# Designing an antibody against GlvB

The target is the EIIB type-1 domain of GlvB, a phosphotransferase enzyme IIB component from Shigella flexneri. The site spans several loops and neighbouring strands and helices.

Target sequence: LDQAAGILQALGGVGNISSINNCATRLRIALHDMSQTLDDEVFKKLGAHGVFRSGDAIQVIIGLHVSQLREQLDSLINSHQSA

Starting antibody Fv: VH: EVQLVESGGGLVQPGGSLRLSCAASGFTFSDSWMNWVRQAPGKGLEWVGEIHSKKYGGTTHYAESVKGRFTISRDDSKNSLYLQMNSLKTEDTAVYYCARGIIEIEDRRVTSFYFDPWGQGTTVTVSS VL: DIVMTQTPLSLSVTPGQPASISCKSSQSLLDDDGTLVLNWVLQKPGQSPQRLIYEASKLDSGVPDRFSGSGSGTDFTLKISRVEAEDVGVYYCMQWARGLTFGQGTKLEIK

Modelled complex:
């Protein structure tokens, strides 16, 4: 249930995210600072099947309904910024 | 031998409830990504929903046609998957299959998602 | 939801003749890494569904090479070069680009 909140924290928090979207099974996230992300095992315990890092981008393999997770992340990010 | 066996189907009136079970054997059920798929009489296959491994969050997702009425759960100690169906409608009449989801990753990309194995199915009839 | 539309819904074929099944999706099934997120599945009489083709064109292990898949974007085709009696059943295309949906199925029969 708190998968979205956990992933947000593992990414280094709202302030570390430049953009977020998704493809068929993966979250695609641009970051300000990759070094603020937590280890791959944290993402895996949150439901990720794999994590790929390249430059300032991280991709998290979630599965069939990754778009629902991305919407939840968007909601949390918007809520944090509004507060 | 990798096997899934559904049970709990039957005749129920519209508005009623029914709980389906799926017994798994031959693989590490607690690591598995499990799904329900149904097939209405004379119709094609329809994905119903999924549940992830509890080790990795245990999250569930549902087809829009069943969201809010159906609940998927699992009991890893019994190697069992469940589908609780509430507020049943005549259009829920179908053979219900449980299926283990497989995600294939090759060269840092997801190359496939599919089901292996499938159960043999259990029939749910929703009729007055 | 992505709608998958199969044609024809029923096909009666003389043994040894070719068969062709079309599947059209309401949205592109080309993922941003070049992966075509479409499978073909066969449900033989009295059996559970089984995968035949993945990534639109790749044959699963043990599938005869008389089966082939092709297509891109929103238009996909399954072909059987020479239909055999064991090929009877219902063929489904299945997308996993956004959730998971199946086509209506194409029933293949021998006449």
């Amino acid at each position: 249930l708190d998968q979205a909140a956990g992933i947000l924290q593992a990414l280094g928090g709202v302030g570390n995210i430049s953009s977020i979207n998704n493809c068929a099974t993966r979250l695609r996230i641009a970051l300000h600072d990759m070094s603020q992300t937590l280890d791959d095992e944290v993402f895996k315990k949150l439901g990720a099947h794999g994590v790929f890092r390249s430059g300032d981008a991280i991709q998290v393999i979630i599965g069939l309904h990754v778009s629902q997770l991305r919407e939840q992340l968007d909601s949390l990010i918007n809520s944090h910024q509004s507060a | 031998e990798v096997q899934l066996v559904e049970s709990g189907g039957g005749l129920v009136q519209p508005g009623g409830s029914l709980r389906l079970s799926c017994a798994a054997s031959g693989f590490t059920f607690s690591d598995s990504w499990m799904n329900w798929v149904r097939q209405a009489p004379g119709k094609g296959l329809e994905w119903v929903g999924e549940i992830h491994s509890k080790k990795y969050g245990g999250t569930t997702h549902y087809a829009e046609s069943v969201k809010g009425r159906f609940t998927i759960s699992r009991d890893d100690s019994k190697n069992s998957l469940y589908l609780q169906m509430n507020s049943l409608k005549t259009e829920d009449t179908a053979v219900y299959y449980c299926a283990r989801g497989i995600i294939e990753i090759e060269d840092r990309r997801v190359t496939s998602f599919y089901f292996d194995p499938w159960g043999q199915g259990t029939t749910v009839t929703v009729s007055s | 939801d992505i709608v998958m539309t199969q044609t024809p819904l029923s096909l009666s074929v003389t043994p040894g003749q070719p068969a062709s099944i079309s599947c059209k999706s309401s949205q592109s099934l080309l993922d941003d890494d070049g992966t075509l997120v479409l499978n073909w599945v066969l449900q033989k009489p009295g059996q559970s569904p089984q995968r035949l083709i993945y990534e639109a064109s790749k044959l699963d292990s043990g599938v005869p090479d008389r089966f082939s898949g092709s297509g891109s974007g929103t238009d996909f085709t399954l072909k059987i070069s020479r239909v055999e009696a064991e090929d009877v059943g219902v063929y489904y295309c299945m997308q996993w680009a956004r959730g998971l949906t199946f086509g209506q199925g194409t029933k293949l029969e021998i006449k």

Numbering is sequential along each chain. All structures, and all verdicts on binding, are computed rather than measured. Each mutant is built from and compared with the best design so far, and replacements carry forward only where stated.

## Heavy-chain Gln50, light-chain Tyr33

Problem: Quick check on glutamine in place of heavy-chain Glu50 plus tyrosine in place of light-chain Asp33: predicted gain, loss, or wash?

Solution: A large loss. Originally, Glu50 in CDR-H2 grazes target Leu64 and His65, while Asp33 in CDR-L1 forms a salt bridge with target Arg26. The mutant cannot be placed reliably, and neither replacement can be blamed alone.

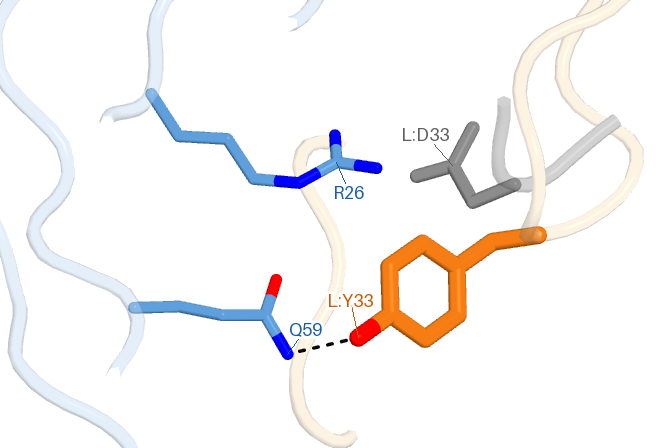
Tyrosine in place of light-chain Asp33 near target Arg26 and Gln59, with old side chains gray, new ones orange and target residues blue in all close-ups. Only one of the repeated predictions is pictured each time, with dashes for its possible hydrogen bonds; a bond that most other predictions lack is treated as absent in the text.

## Light-chain Leu31

Problem: With leucine in place of light-chain Asp31, does the mutant hold the target more tightly?

Solution: Seemingly not; its predicted grip loosens greatly. This CDR-L1 aspartate touches target Cys23 and Ala24, hydrogen-bonds to the latter's backbone and pairs with target Arg26. Leucine can make neither polar interaction, which may explain why no dependable binding geometry emerges.

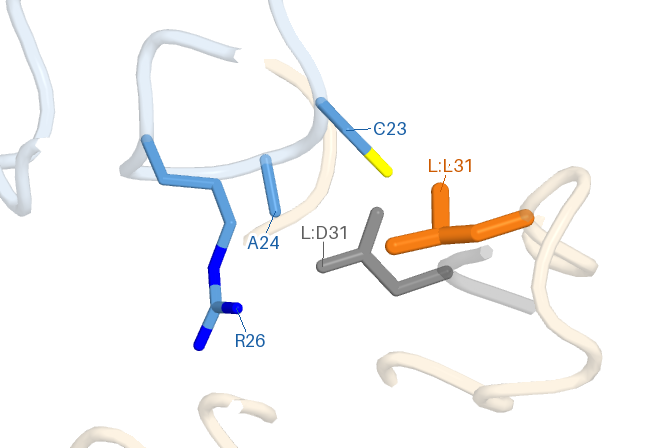
Leucine in place of light-chain Asp31, near target Cys23, Ala24 and Arg26.

## Heavy-chain Phe52

Problem: How would phenylalanine in place of heavy-chain His52 change engagement with the target?

Solution: It weakens predicted engagement. In CDR-H2, histidine skims target Gly47, His49 and Ile62. Phenylalanine rests against that His49, but losses elsewhere, including the salt bridge from light-chain Asp32 to target Arg28, may outweigh this.

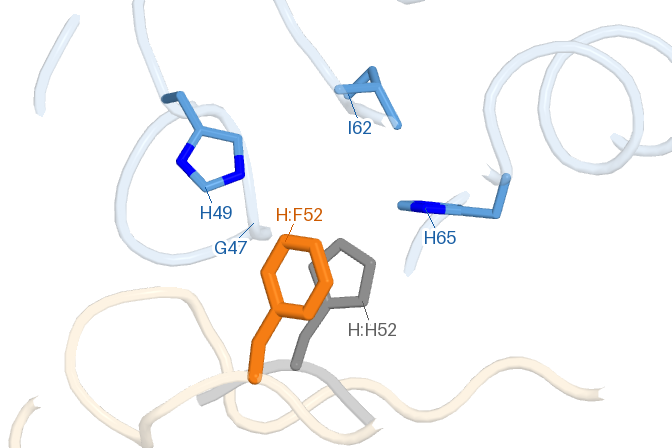
Phenylalanine in place of heavy-chain His52, near target Gly47, His49, Ile62 and His65.

## Heavy-chain Glu55

Problem: True or false: glutamate in place of heavy-chain Lys55 would cost some binding.

Solution: False; predicted binding stays about level. The CDR-H2 lysine hardly reaches target Lys45, whereas glutamate forms a salt bridge with target Lys44. Competition from water may limit that pairing's value.

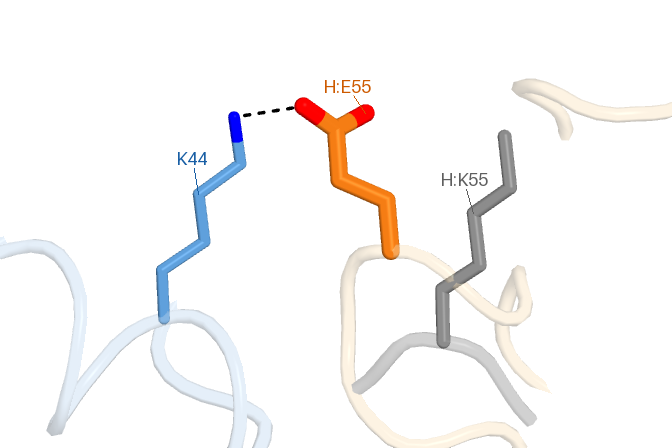
Glutamate in place of heavy-chain Lys55, near target Lys44.

## Heavy-chain Glu55, light-chain Leu99

Problem: Does glutamate in place of heavy-chain Lys55, with leucine in place of light-chain Gly99, bring stronger binding?

Solution: No; predicted binding roughly matches the best design so far. Glu55 again pairs with target Lys44. In CDR-L3, Leu99 keeps glycine's backbone hydrogen bond to target Leu64 and adds contact with target His65 and Gln68, without evident benefit.

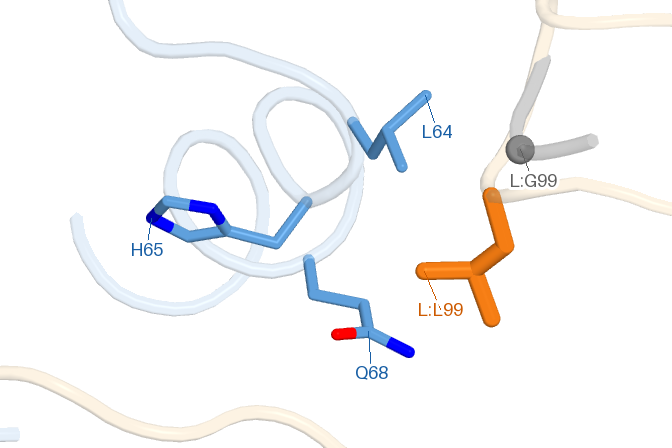
Leucine in place of light-chain Gly99, near target Leu64, His65 and Gln68.

## Heavy-chain Glu55 and Leu113

Problem: Do heavy-chain glutamate in place of Lys55 and leucine in place of Phe113 disrupt association?

Solution: No, predicted association improves, and both are kept. Glu55 pairs with target Lys44, while Leu113 in CDR-H3 lies against target Leu64, as phenylalanine does. Since Glu55 alone is neutral, the smaller leucine probably fits better, by itself or in concert with Glu55.

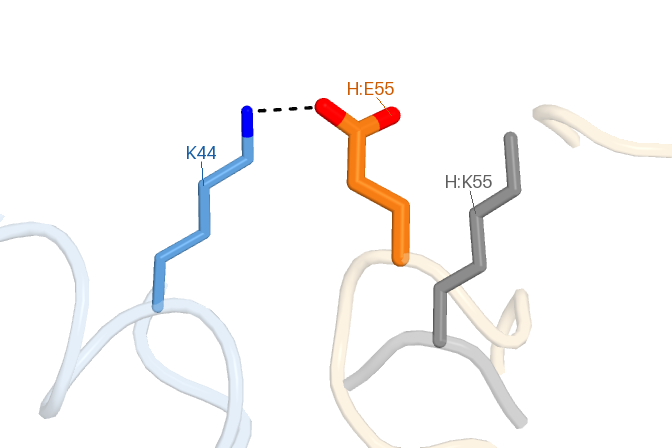
Glutamate in place of heavy-chain Lys55, beside target Lys44.

## Heavy-chain Ser57 and Asn59

Problem: Quick check on heavy-chain serine in place of Gly57 and asparagine in place of Thr59: gain, loss, or wash?

Solution: A predicted wash. These CDR-H2 positions start with only marginal contacts. Ser57 now meets target Leu46 and Asn59 hydrogen-bonds to target Gln3, but heavy-chain Glu55 loses its salt bridge, perhaps cancelling the gains.

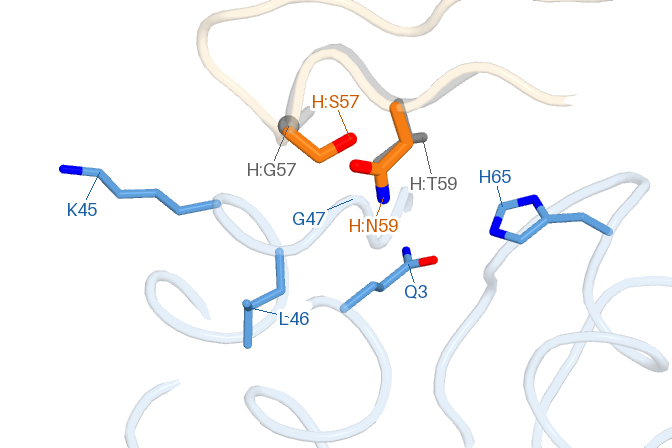
Heavy-chain serine in place of Gly57 and asparagine in place of Thr59, near target Gln3, Lys45 and Leu46.

## Heavy-chain Phe52 and Met103

Problem: With heavy-chain phenylalanine in place of His52 and methionine in place of Ile103, does the mutant hold on more tightly?

Solution: Seemingly yes, by prediction, and both carry forward. Phe52 firms up a faint contact with target His49. In CDR-H3, Met103 keeps isoleucine's contact with that histidine and also reaches target Gly63. Phe52 alone fares worse in an earlier background, so flexible methionine may help accommodate it.

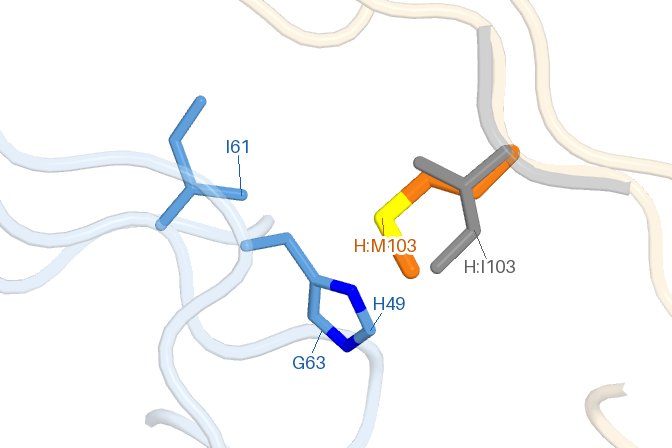
Methionine in place of heavy-chain Ile103, near target His49, Ile61 and Gly63.

## Heavy-chain Trp57 and Thr103

Problem: How would heavy-chain tryptophan in place of Gly57 and threonine in place of Met103 change engagement?

Solution: Predicted engagement weakens sharply, leaving no trustworthy model of the complex. Gly57 brushes target Lys44 and Lys45, where tryptophan may not fit. Threonine may be too short to cover target His49 and Gly63 as methionine does. Either could be responsible.

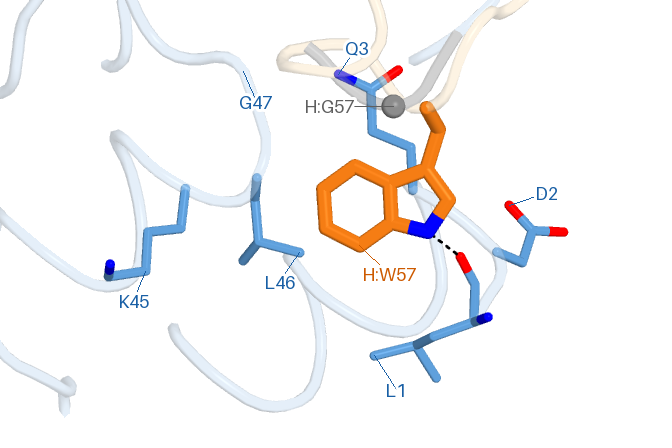
Tryptophan in place of heavy-chain Gly57, near target Gln3, Lys45 and Leu46, with the old binder overlaid on the new pose.

## Heavy-chain Lys55 and Glu108

Problem: True or false: heavy-chain lysine in place of Glu55 and glutamate in place of Arg108 would cost some binding.

Solution: False; computed binding is about the same. Lys55 trades the salt bridge for like charges meeting at target Lys44, which seems tolerable here. In CDR-H3, position 108 leans on target Phe52 with either charge.

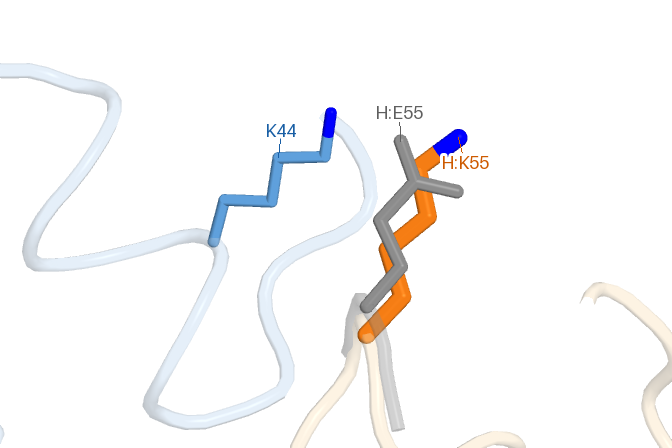
Lysine in place of heavy-chain Glu55, near target Lys44.

## Heavy-chain Tyr113

Problem: Does tyrosine in place of heavy-chain Leu113 bring stronger binding than the best design so far?

Solution: No, predicted binding weakens greatly. Both side chains touch target Leu64, but with tyrosine, heavy-chain Trp33 and Trp47 lose that leucine and heavy-chain Phe52 loses target His49. A bulky ring with a polar hydroxyl may crowd this nonpolar spot.

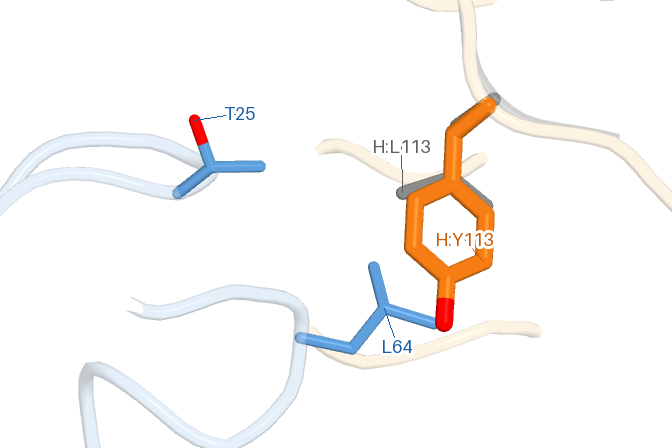
Tyrosine in place of heavy-chain Leu113, near target Thr25 and Leu64.

## Heavy-chain Asn33

Problem: Does asparagine in place of heavy-chain Trp33 disrupt association?

Solution: No, modelled association improves slightly, and Asn33 is kept. This CDR-H1 position exchanges contact with target Leu64 for a hydrogen bond to target His49. Heavy-chain Phe52 also reaches target Gly47, suggesting that less bulk lets neighbours settle.

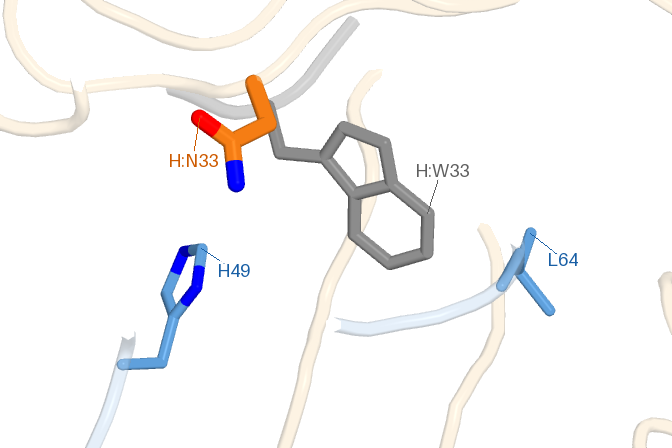
Asparagine in place of heavy-chain Trp33, near target His49 and Leu64.

## Heavy-chain Thr33, light-chain Val100

Problem: Quick check on threonine in place of heavy-chain Asn33 plus valine in place of light-chain Leu100: gain, loss, or wash?

Solution: A computed wash. In CDR-L3, Val100 preserves leucine's contact with target Leu64. Thr33 makes no lasting contact, so the hydrogen bond to target His49 appears dispensable here.

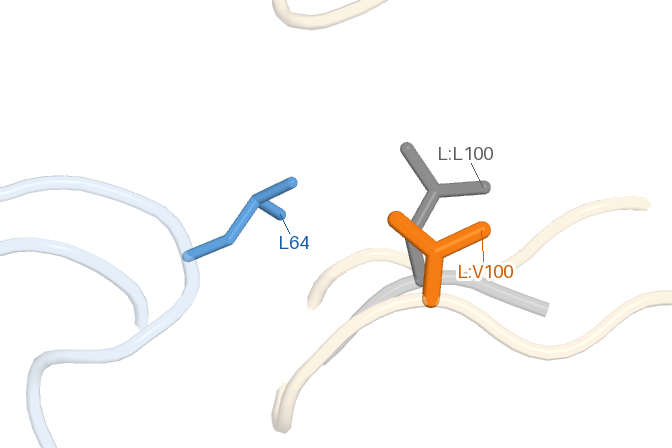
Valine in place of light-chain Leu100, near target Leu64.

## Heavy-chain His52 and Lys55

Problem: With heavy-chain histidine in place of Phe52 and lysine in place of Glu55, does the mutant hold on more tightly?

Solution: Seemingly not; its predicted grip loosens. Position 52 gives up close packing against target Gly47, His49 and His65, and position 55 loses its bridge to target Lys44. Earlier tolerance at 55 points toward 52, though this mutant does not separate them.

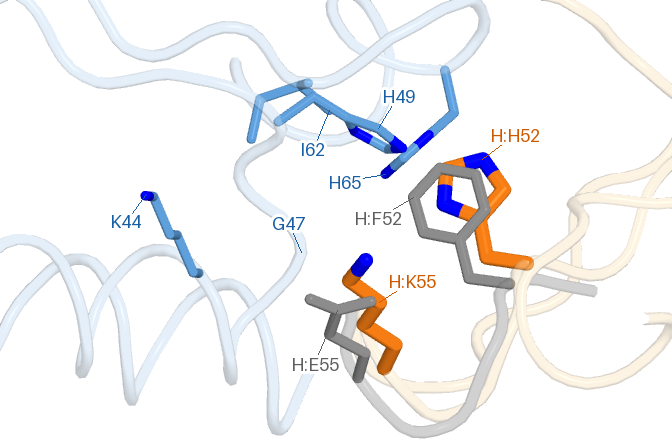
Heavy-chain histidine in place of Phe52 and lysine in place of Glu55, near target Lys44, Gly47, His49 and His65.

## Heavy-chain Trp56 and Phe110

Problem: How would heavy-chain tryptophan in place of Tyr56 and phenylalanine in place of Val110 change engagement?

Solution: Predicted engagement falls steeply. Tyr56 in CDR-H2 lies against target Lys44, Ala48 and His49 and shares a backbone hydrogen bond with target Gly47. Val110 in CDR-H3 meets target Thr25 and Ile61. Either enlargement could cause crowding, but the mutant's placement is too uncertain to tell.

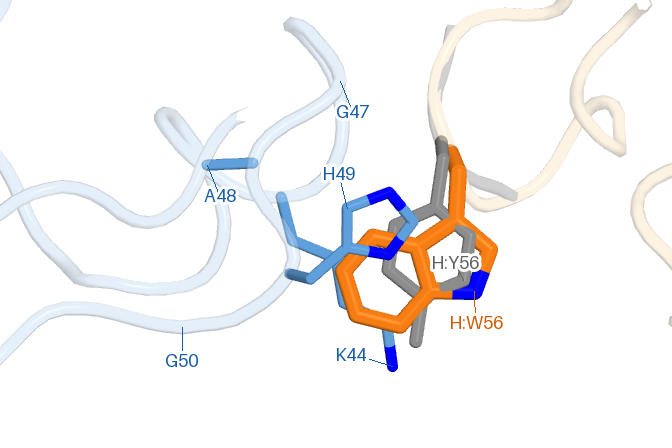
Tryptophan in place of heavy-chain Tyr56, near target Lys44, Gly47, Ala48 and His49.

## Heavy-chain Asn50

Problem: True or false: asparagine in place of heavy-chain Glu50 would cost some binding.

Solution: True, predicted binding drops. Glutamate only grazes target Leu64 and His65, and asparagine holds no steady contact. Heavy-chain framework Trp47 also loses target Leu64, so glutamate's length or charge may support nearby packing.

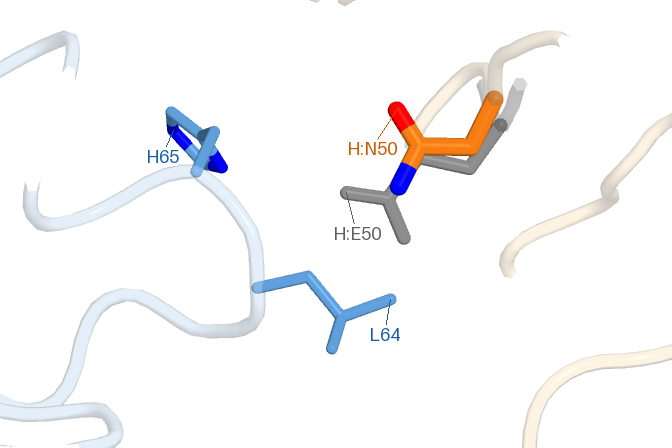
Asparagine in place of heavy-chain Glu50, near target Leu64 and His65.

## Heavy-chain Leu103, light-chain Glu32

Problem: Does leucine in place of heavy-chain Met103, with glutamate in place of light-chain Asp32, bring stronger binding?

Solution: No; expected binding is similar. Leu103 loses methionine's contact with target His49 and merely skims target Ile61 and Gly63. In CDR-L1, Glu32 still touches target Cys23 and pairs with target Arg28, suggesting either acid serves.

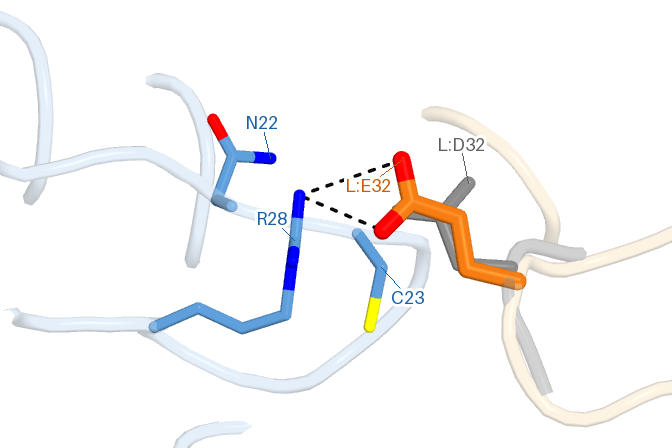
Glutamate in place of light-chain Asp32, near target Asn22, Cys23 and Arg28.

## Heavy-chain Trp105

Problem: Does tryptophan in place of heavy-chain Ile105 disrupt association?

Solution: No, predicted association is essentially unaffected. This CDR-H3 position keeps target His49 and Ile61 and adds target Phe52. Heavy-chain Val110, however, loses target Thr25 and Ile61, possibly an even trade.

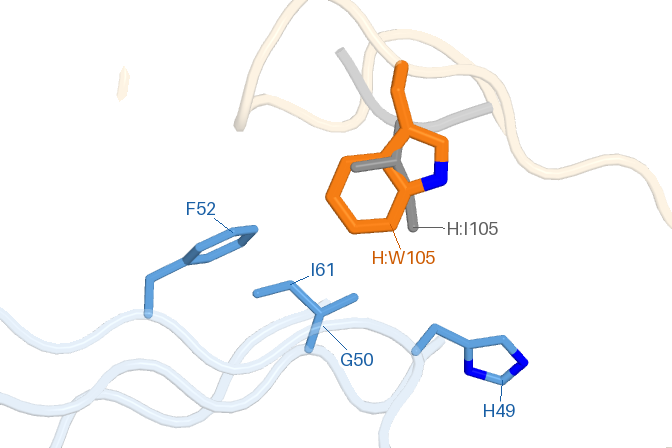
Tryptophan in place of heavy-chain Ile105, near target His49, Phe52 and Ile61.

## Heavy-chain His33

Problem: Quick check on histidine in place of heavy-chain Asn33: gain, loss, or wash?

Solution: A slight predicted gain, and His33 is kept. Both side chains hydrogen-bond to target His49, so the benefit may be indirect: heavy-chain Tyr56 gains packing against target Gly47, and heavy-chain Gly57 gains a backbone hydrogen bond with target Lys45.

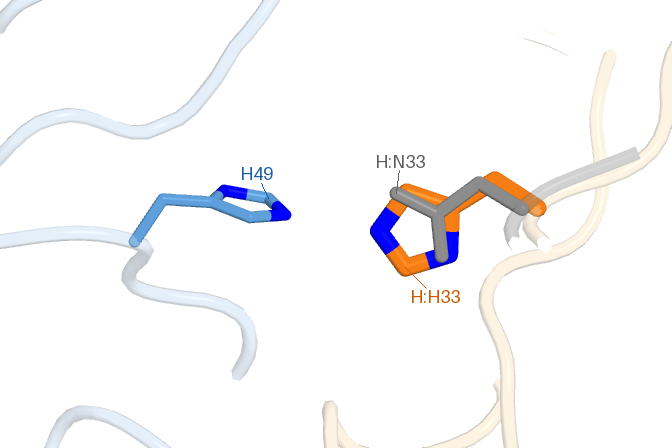
Histidine in place of heavy-chain Asn33, near target His49.

## The final design

The overall best carries heavy-chain His33, Phe52, Glu55, Met103 and Leu113. It is predicted to bind far better than the start, with a confidently modelled interface.

Final sequence: VH: EVQLVESGGGLVQPGGSLRLSCAASGFTFSDSHMNWVRQAPGKGLEWVGEIFSKEYGGTTHYAESVKGRFTISRDDSKNSLYLQMNSLKTEDTAVYYCARGIMEIEDRRVTSLYFDPWGQGTTVTVSS VL: DIVMTQTPLSLSVTPGQPASISCKSSQSLLDDDGTLVLNWVLQKPGQSPQRLIYEASKLDSGVPDRFSGSGSGTDFTLKISRVEAEDVGVYYCMQWARGLTFGQGTKLEIK

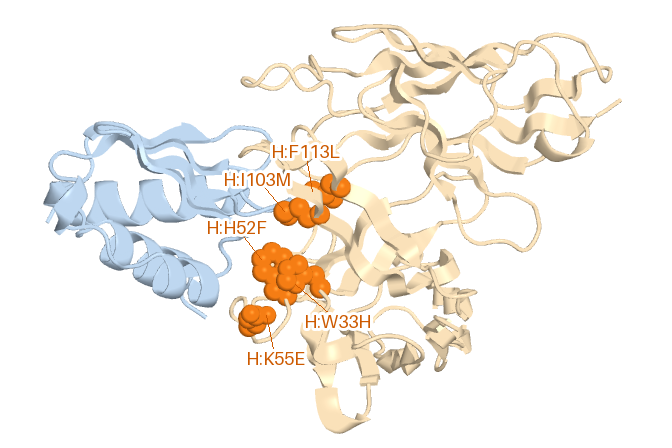
The final complex, with the target pale blue, the binder pale orange and side chains that differ from the start as orange spheres.

## What this target wants

The predictions favor acidic light-chain residues at 31 to 33, facing target Ala24, Arg26 and Arg28, with the clearest evidence for Asp31. Around target Leu64, they favor nonpolar packing from heavy-chain Trp47 and compact aliphatic residues at heavy-chain 113 and light-chain 100.

Around target His49, they favor a polar residue smaller than tryptophan at heavy-chain 33, and heavy-chain Phe52 accompanied by methionine, or perhaps leucine, at 103. Heavy-chain Tyr56 lines this patch, while heavy-chain Ile105 and Val110 cover target Ile61. Charge at heavy-chain 55 and 108 seems to matter little.

The predictions disfavor light-chain Leu31, heavy-chain Tyr113 and heavy-chain Asn50, as well as the paired replacements that put tryptophan at heavy-chain 56 or 57. An added contact often brings no predicted gain, so check what its neighbours lose.